# Mutating a minibinder against TATA-box binding protein

The target was the TATA-box binding protein from Pentapetalae.

Target sequence: MEELYYSSLYGGRVSYQRVETQNITQTVNIVASCDVKFNIKLERLAAAAISHGVVVYEPELFPGLVVWMKQPKIVLLIFASGKMVIAGAKVRDETYTAFANIYPVLKKIQQ

Starting binder sequence: MKLSKEEAKEAAKQLLDGGIKAVRGELSEDLVKAIVNRMQLLRDLGSEEFMEKKEYVLNMADKAKSEEEVEKARKLGYKEIDEFIDKKFNQ

Here is the predicted structure of the unmutated complex.
């Protein structure tokens, strides 16, 4: 596992996790983190994010909310602090697309 | 689904370990699947008390400056899990 990048998009970092294979040019799991710098009401997000995919939120067991986004096929783990982790991308653009898809929802819930 | 006391402790520790990795930026799709699976196994044990203890430990791990501090957080969390599960199963 290797951390290759630092991204300032909304104060976040982009890390690469490379799976060592015979084909070393292949990146099979890209992990990014970011901080939107505002608090997120996870209960409202759980309801609002259903249109993007499968949502898992069990606040009595785990402080994060999981979105299995359908398009792109990406998992997001989102915390009430505004920090999140975006994982499962095969190319960096999928990470940014997943963020671009969820960010308007986060801004709307903020209001 | 009914877990034995030992199974519940193991699942809760695995969930804590996943949370520690997540707050330290070491997440993967497989790790998220493991977190979700453990939440499903533990769904009948959830409570504000369970979450409060987990959040404290996760904050320690998030702010840790060394692997020694991460290990200290993990040990605390394991102890709290053992105590909570013992208490829950003795009711």
């Amino acid at each position: 596992m290797e951390e290759l990048y630092y991204s300032s998009l909304y104060g976040g970092r982009v890390s690469y996790q490379r799976v060592e294979t015979q084909n070393i040019t292949q990146t099979v799991n890209i992990v990014a983190s970011c901080d939107v710098k505002f608090n997120i009401k996870l209960e409202r997000l759980a309801a609002a994010a259903i249109s993007h995919g499968v949502v898992v939120y069990e606040p009595e067991l785990f402080p994060g909310l999981v979105v299995w986004m359908k398009q792109p096929k990406i998992v997001l783990l989102i915390f009430a602090s505004g920090k999140m982790v975006i994982a499962g991308a095969k190319v960096r653009d999928e990470t940014y697309t997943a963020f671009a898809n969820i960010y308007p929802v986060l801004k709307k819930i903020q209001q | 689904m009914k877990l034995s006391k030992e199974e519940a402790k193991e699942a809760a520790k695995q969930l804590l370990d996943g949370g520690i990795k997540a707050v330290r930026g070491e997440l993967s799709e497989d790790l998220v699947k493991a977190i979700v699976n453990r939440m499903q196994l533990l769904r009948d044990l959830g409570s504000e008390e369970f979450m409060e203890k987990k959040e404290y430990v996760l904050n320690m791990a998030d702010k840790a400056k060394s692997e020694e501090e991460v290990e200290k957080a993990r040990k605390l969390g394991y102890k709290e899990i053992d105590e909570f599960i013992d208490k829950k199963f003795n009711q």

All structures and binding changes described here were predicted by computation, not observed in experiments.

## V32E+K54R

The V32E+K54R mutant showed greatly reduced predicted binding relative to the starting design. The binder's Val32 had nestled against target Val66, Trp68 and Val75, and its Lys54 against target Leu61 and Phe62. The mutant could not be placed reliably. Burying a charged glutamate among hydrophobic residues was a plausible cause, though neither mutation was tested alone.

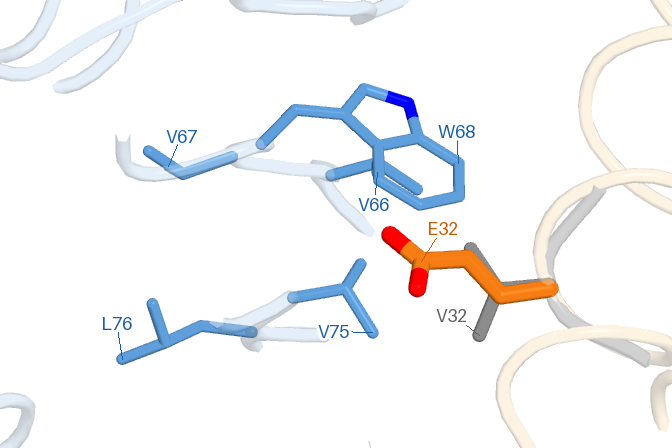
V32E overlaid on the earlier pose, with the old side chain gray, the new one orange, and target residues including Val66, Trp68 and Val75 blue. Dashes in these pictures mark polar contacts in a single prediction; the text follows the consensus of the predictions, so the two can differ.

## E26D+L27F+V32T+M39V

This mutant's predicted affinity decreased, so the starting design stayed. Binder Glu26 had no consistent partner, but the other replaced residues did: Leu27 met target Leu77 and Val85, Val32 the target's Val66 patch, and Met39 target Glu58, Leu61 and Phe62. No dependable pose emerged. Reshaping several hydrophobic contacts together may have spoiled the fit.

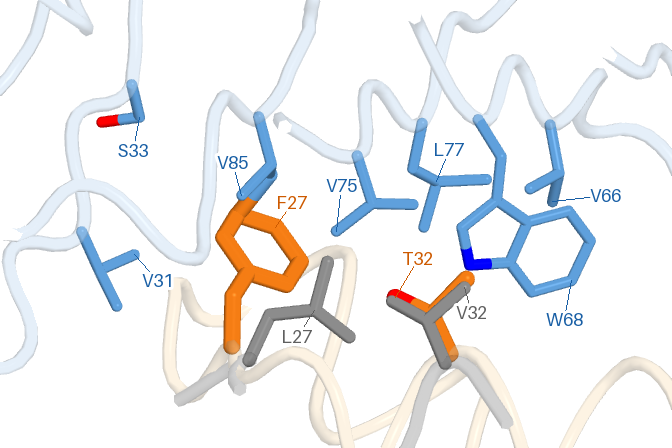
L27F and V32T, with target Val66, Trp68, Val75, Leu77 and Val85.

## K54M

Against the starting design, K54M was a large predicted gain and became the best design so far. In helix 3, Met54 only grazed target Leu61, Phe62 and Pro63. Elsewhere, binder Ala22 reached target Phe79 and binder Leu58 reached target Phe62, while binder Met39 and Met51 lost target Leu61. The benefit may have come from removing a charge beside a hydrophobic loop, since burying lysine means stripping away its water.

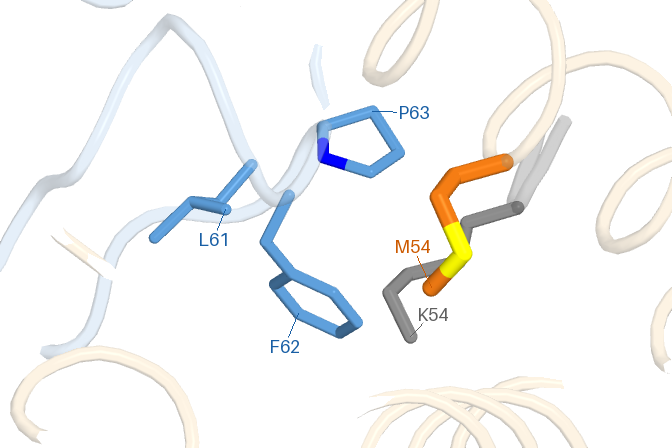
K54M, with target Leu61, Phe62 and Pro63.

## G46N

The verdict on G46N was a severely impaired binder in the prediction, and it was dropped. Gly46, in the binder loop before helix 3, had skimmed target Glu60 and Leu61. Asparagine touched both more fully, while binder Ala22 lost target Phe79. Added contact need not help: this loop may have had little room for a larger, polar group.

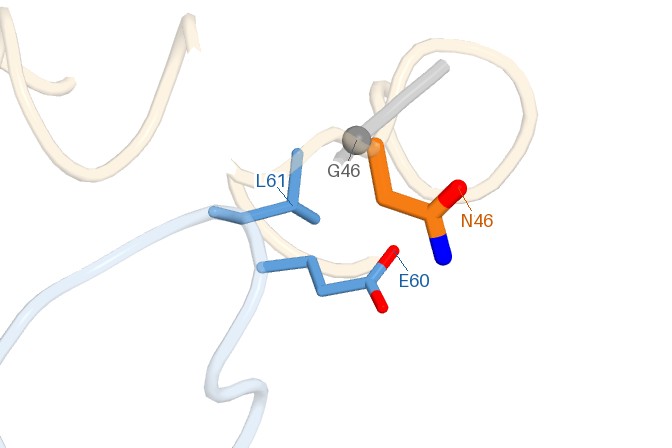
G46N, with target Glu60 and Leu61.

## R43M+M54D

The R43M+M54D mutant showed much weaker predicted binding and was discarded. Binder Arg43, in helix 2, had lightly touched target Glu58 and Leu61, and the mutant had no trustworthy pose. Aspartate returned a charge to binder position 54, a likely liability given K54M, although R43M may have contributed.

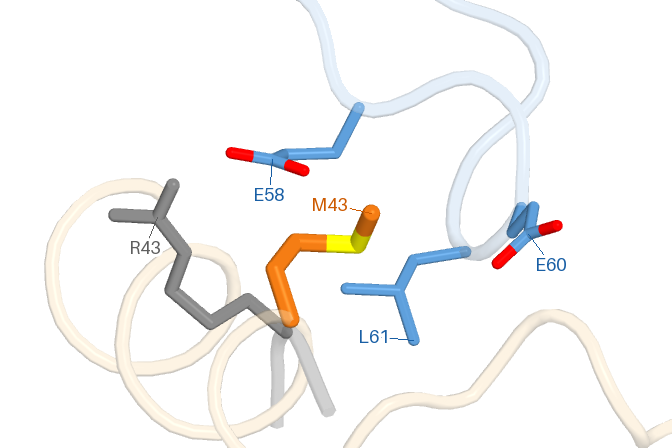
R43M overlaid on the earlier pose, with target Glu58, Glu60 and Leu61.

## G46A+L58M

With G46A+L58M, predicted affinity increased, and both mutations were kept. Binder Ala46 rested against target Glu60 and Leu61, as asparagine had, but with just a methyl group. In helix 3, Met58 retained leucine's contacts with target Phe62 and Pro63 and added Phe79, which binder Ala22 lost. Binder Met39 regained target Leu61. Flexible methionine often suits aromatic surfaces, but either mutation could have supplied the gain.

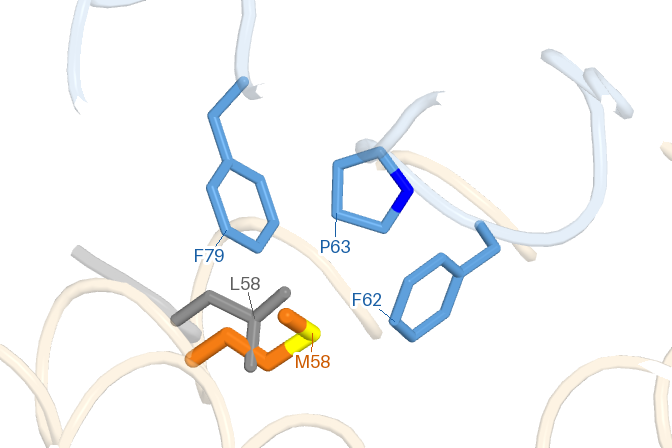
L58M, with target Phe62, Pro63 and Phe79.

## L15F+E29L+E48L+F50Y

Compared with the best design so far, this combination was a large predicted loss. Binder Leu15, Glu29 and Phe50 had contacted target Phe62, Trp68 and Leu61, respectively, while binder Glu48 had brushed target Glu60. Larger side chains might have crowded the target's loop, but without a reliable pose the cause remained open.

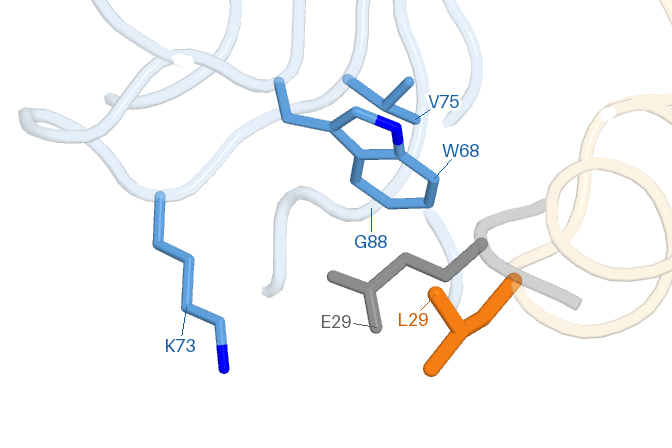
E29L overlaid on the earlier pose, with target Trp68, Lys73, Val75 and Gly88.

## E29L+L42F

E29L+L42F was predicted to be a much poorer binder and was also rejected. In helix 2, Glu29 had lain against target Trp68, and Leu42 had just reached target Leu61. The mutant's placement was uncertain. Both mutants containing E29L fared badly, which cast suspicion on it without isolating it.

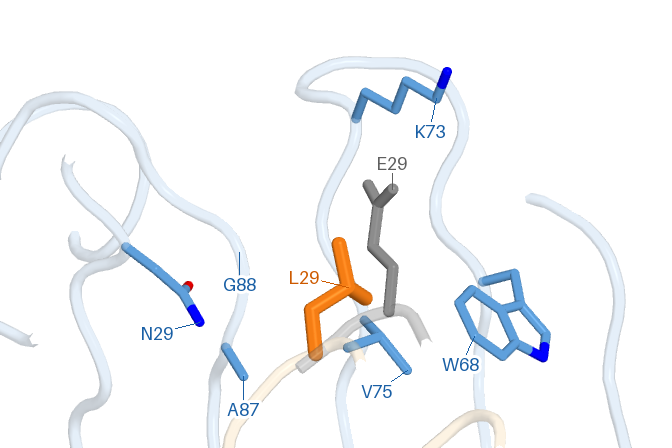
E29L, with target Asn29, Trp68, Lys73 and Gly88.

## G25M

The G25M mutant showed improved predicted binding and became the best design so far. Gly25, in the binder loop after helix 1, had scarcely met target Val31. Methionine extended along the target strand over Val31, Ala32 and Ser33. Covering this extra surface probably outweighed the lost contact between binder Leu27 and target Leu77.

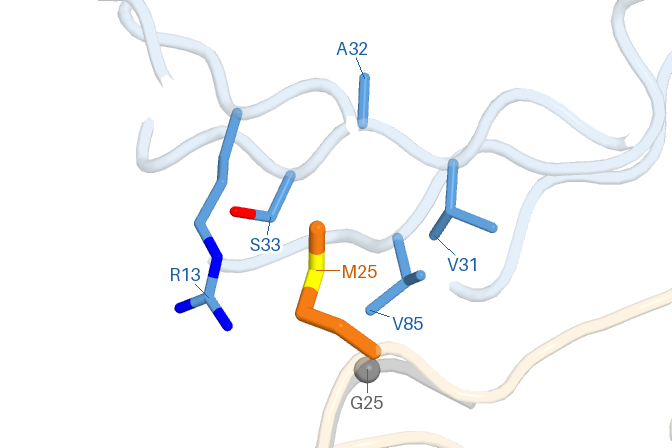
G25M, with target Val31, Ala32 and Ser33.

## R43K

Predicted affinity was roughly maintained with R43K, which was not adopted. Binder Arg43 had grazed target Leu61, whereas lysine formed a salt bridge with target Glu58. Such pairs often yield little, because both charges already interact well with water.

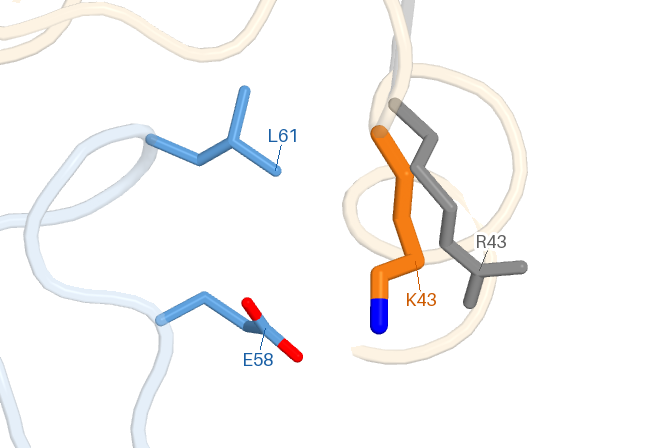
R43K, with target Glu58 and Leu61.

## A22G+L27A+L31D+V32I

This combination was a predicted gain over the best design so far and was carried forward whole. Binder Ile32 kept valine's contacts with target Val66 and Val75 but exchanged Trp68 for Leu77. Binder Leu27 had contacted target Val85 and Ala87 and made a backbone hydrogen bond to target Asn29; alanine made only glancing contacts. Binder position 22 stayed marginal, and 31 still had no steady partner.

Meanwhile, binder Met25 shifted from target Val31 and Ala32 toward Cys34 and Lys83, binder Glu29 hydrogen-bonded to target Asn29, and binder Met51 lost target Leu61. Isoleucine may have filled space vacated by the leucine, but no single mutation could be credited.

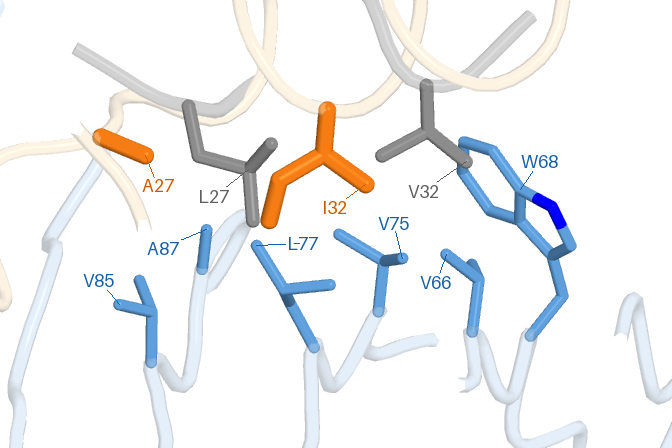
V32I and L27A, with target Val66, Val75, Leu77 and Val85.

## L15I

The computed verdict on L15I was an impaired binder, so leucine stayed. Both side chains reached from helix 1 to target Phe62, and the contacts did not explain the difference. Isoleucine branches nearer the backbone, which may have suited this helix less well.

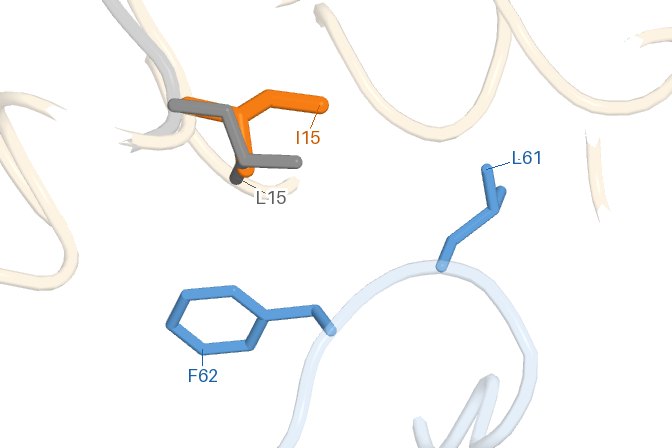
L15I, with target Leu61 and Phe62.

## A46I

The A46I mutant showed reduced predicted binding and was set aside. Isoleucine kept alanine's contact with target Leu61 but lost Glu60, and the backbone hydrogen bond between binder Ser47 and target Glu60 disappeared. Binder Val36 and Phe50 also lost contacts, although binder Arg43 and Met51 gained some. Together with G46N, this suggested that position 46 needed a small residue.

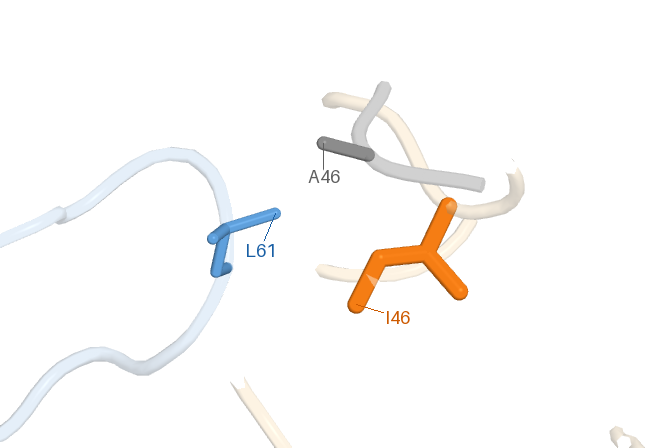
A46I, with target Leu61 and the old binder overlaid on the new pose.

## Q14E+A34L+M51K+M58L

Against the best design so far, this mutant was a predicted wash and was not kept. Binder positions 14 and 34 had no steady target contact before or after. Lys51, in helix 3, retained target Pro59 and Glu60 but lost Phe62 and Pro63, while binder Leu58 kept only target Pro63. The contacts did not reveal why this thinner interface cost so little.

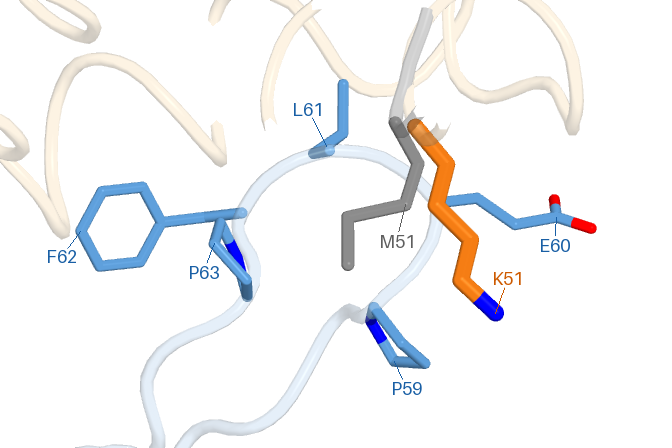
M51K, with the target's Pro59 through Pro63.

## E26Y+E48R+M51K+D62E

The prediction here was a roughly equivalent binder, leaving the best design so far unchanged. Binder Glu26 had brushed target Arg13; tyrosine instead lay against target Tyr16, with a backbone hydrogen bond. Binder Glu62 preserved aspartate's salt bridge to target Lys83 and added a hydrogen bond to target Ser81. Binder position 48 still only skimmed target Glu60, and M51K again gave up target Phe62 and Pro63. These effects may have been small or may have cancelled.

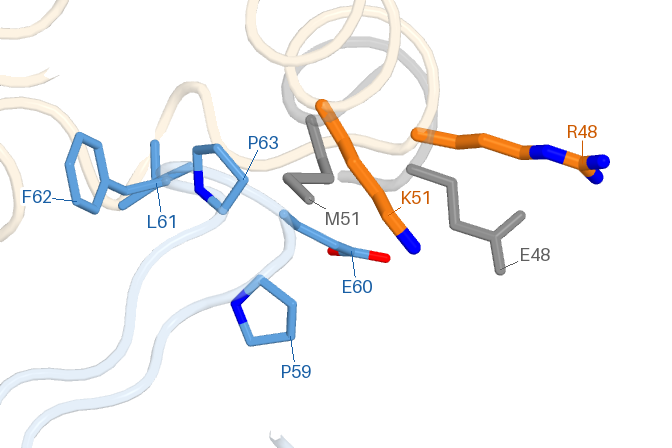
M51K and E48R, with the target's Pro59 through Pro63.

## M25R+I35A

The M25R+I35A mutant showed sharply reduced predicted binding and was discarded. Binder Met25 had contacted target Ser33, Cys34 and Lys83, and Ile35, in helix 2, had met target Phe62. No reliable pose remained. Arginine might have been repelled by target Lys83, alanine might have left a cavity beside target Phe62, or both.

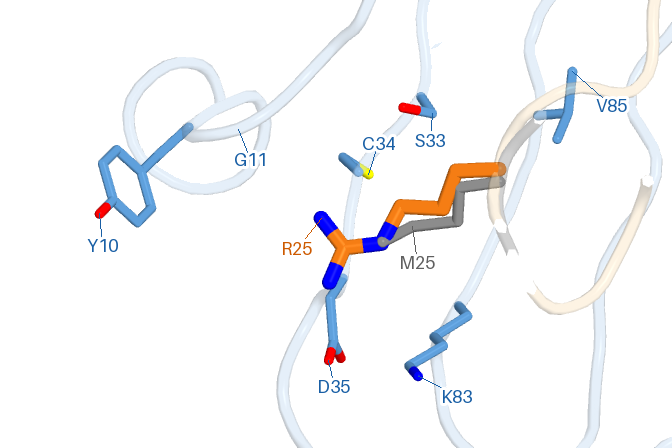
M25R overlaid on the earlier pose, with target Ser33, Cys34, Asp35 and Lys83.

## G19F

Predicted affinity fell steeply with G19F, which was rejected. Gly19, in helix 1, had lightly touched target Phe62 and Phe79; phenylalanine pressed against both and Pro63. Despite some new contacts elsewhere, binder Met58 lost target Phe62 and binder Met25 lost target Cys34. The ring probably intruded on an already well-filled region.

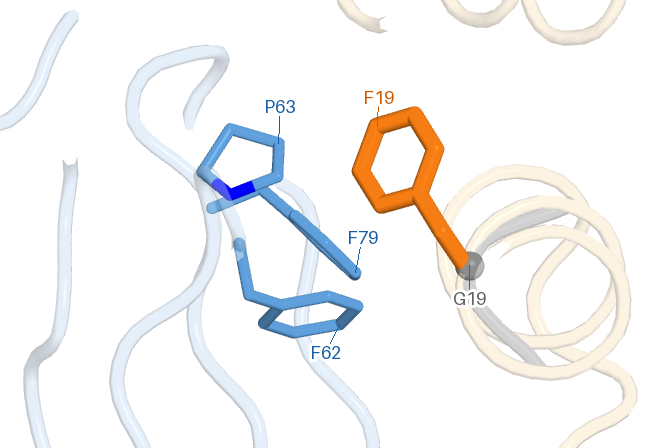
G19F, with target Phe62, Pro63 and Phe79.

## The final design

The best design overall came from the A22G+L27A+L31D+V32I mutant, which also carried G25M, G46A, K54M and L58M. It was predicted to bind far better than the starting design, with a confidently modelled interface.

Final binder sequence: MKLSKEEAKEAAKQLLDGGIKGVRMEASEDDIKAIVNRMQLLRDLASEEFMEKMEYVMNMADKAKSEEEVEKARKLGYKEIDEFIDKKFNQ

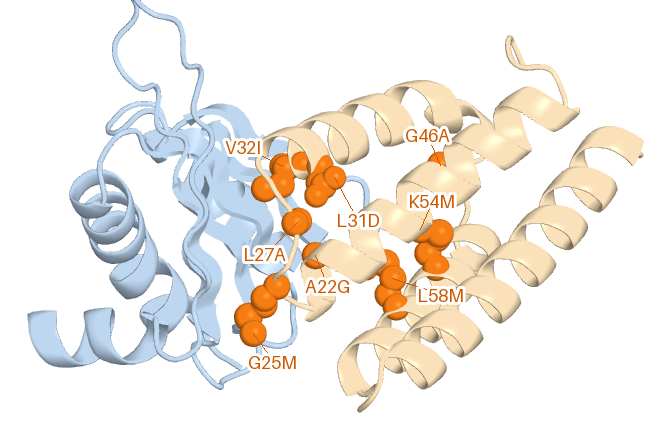
The final complex, with the target pale blue, the binder pale orange, and side chains that differ from the start as orange spheres.

## What this target wants from a binder

The predictions favored hydrophobic coverage of the target's Leu61, Phe62 and Pro63 loop by binder Leu15, Ile35, Met39, Phe50, Met51 and Met58, with uncharged methionine nearby at 54. On the target's strands, they favored aliphatic residues at binder positions 32 and 36 around target Val66, and methionine at 25 beside target Ser33. Polar links completed the interface, joining binder Ser47, Glu29 and Asp62 to target Glu60, Asn29 and Lys83, respectively.

The predictions also favored keeping binder positions 19 and 46 small and leucine at 15. Less certainly, because those mutations came in combinations, they argued against charges at binder positions 25, 32 and 54, leucine at 29 and alanine at 35. Mutants that added a salt bridge at 43 or hydrogen bonds at 26 and 62 brought no clear predicted benefit.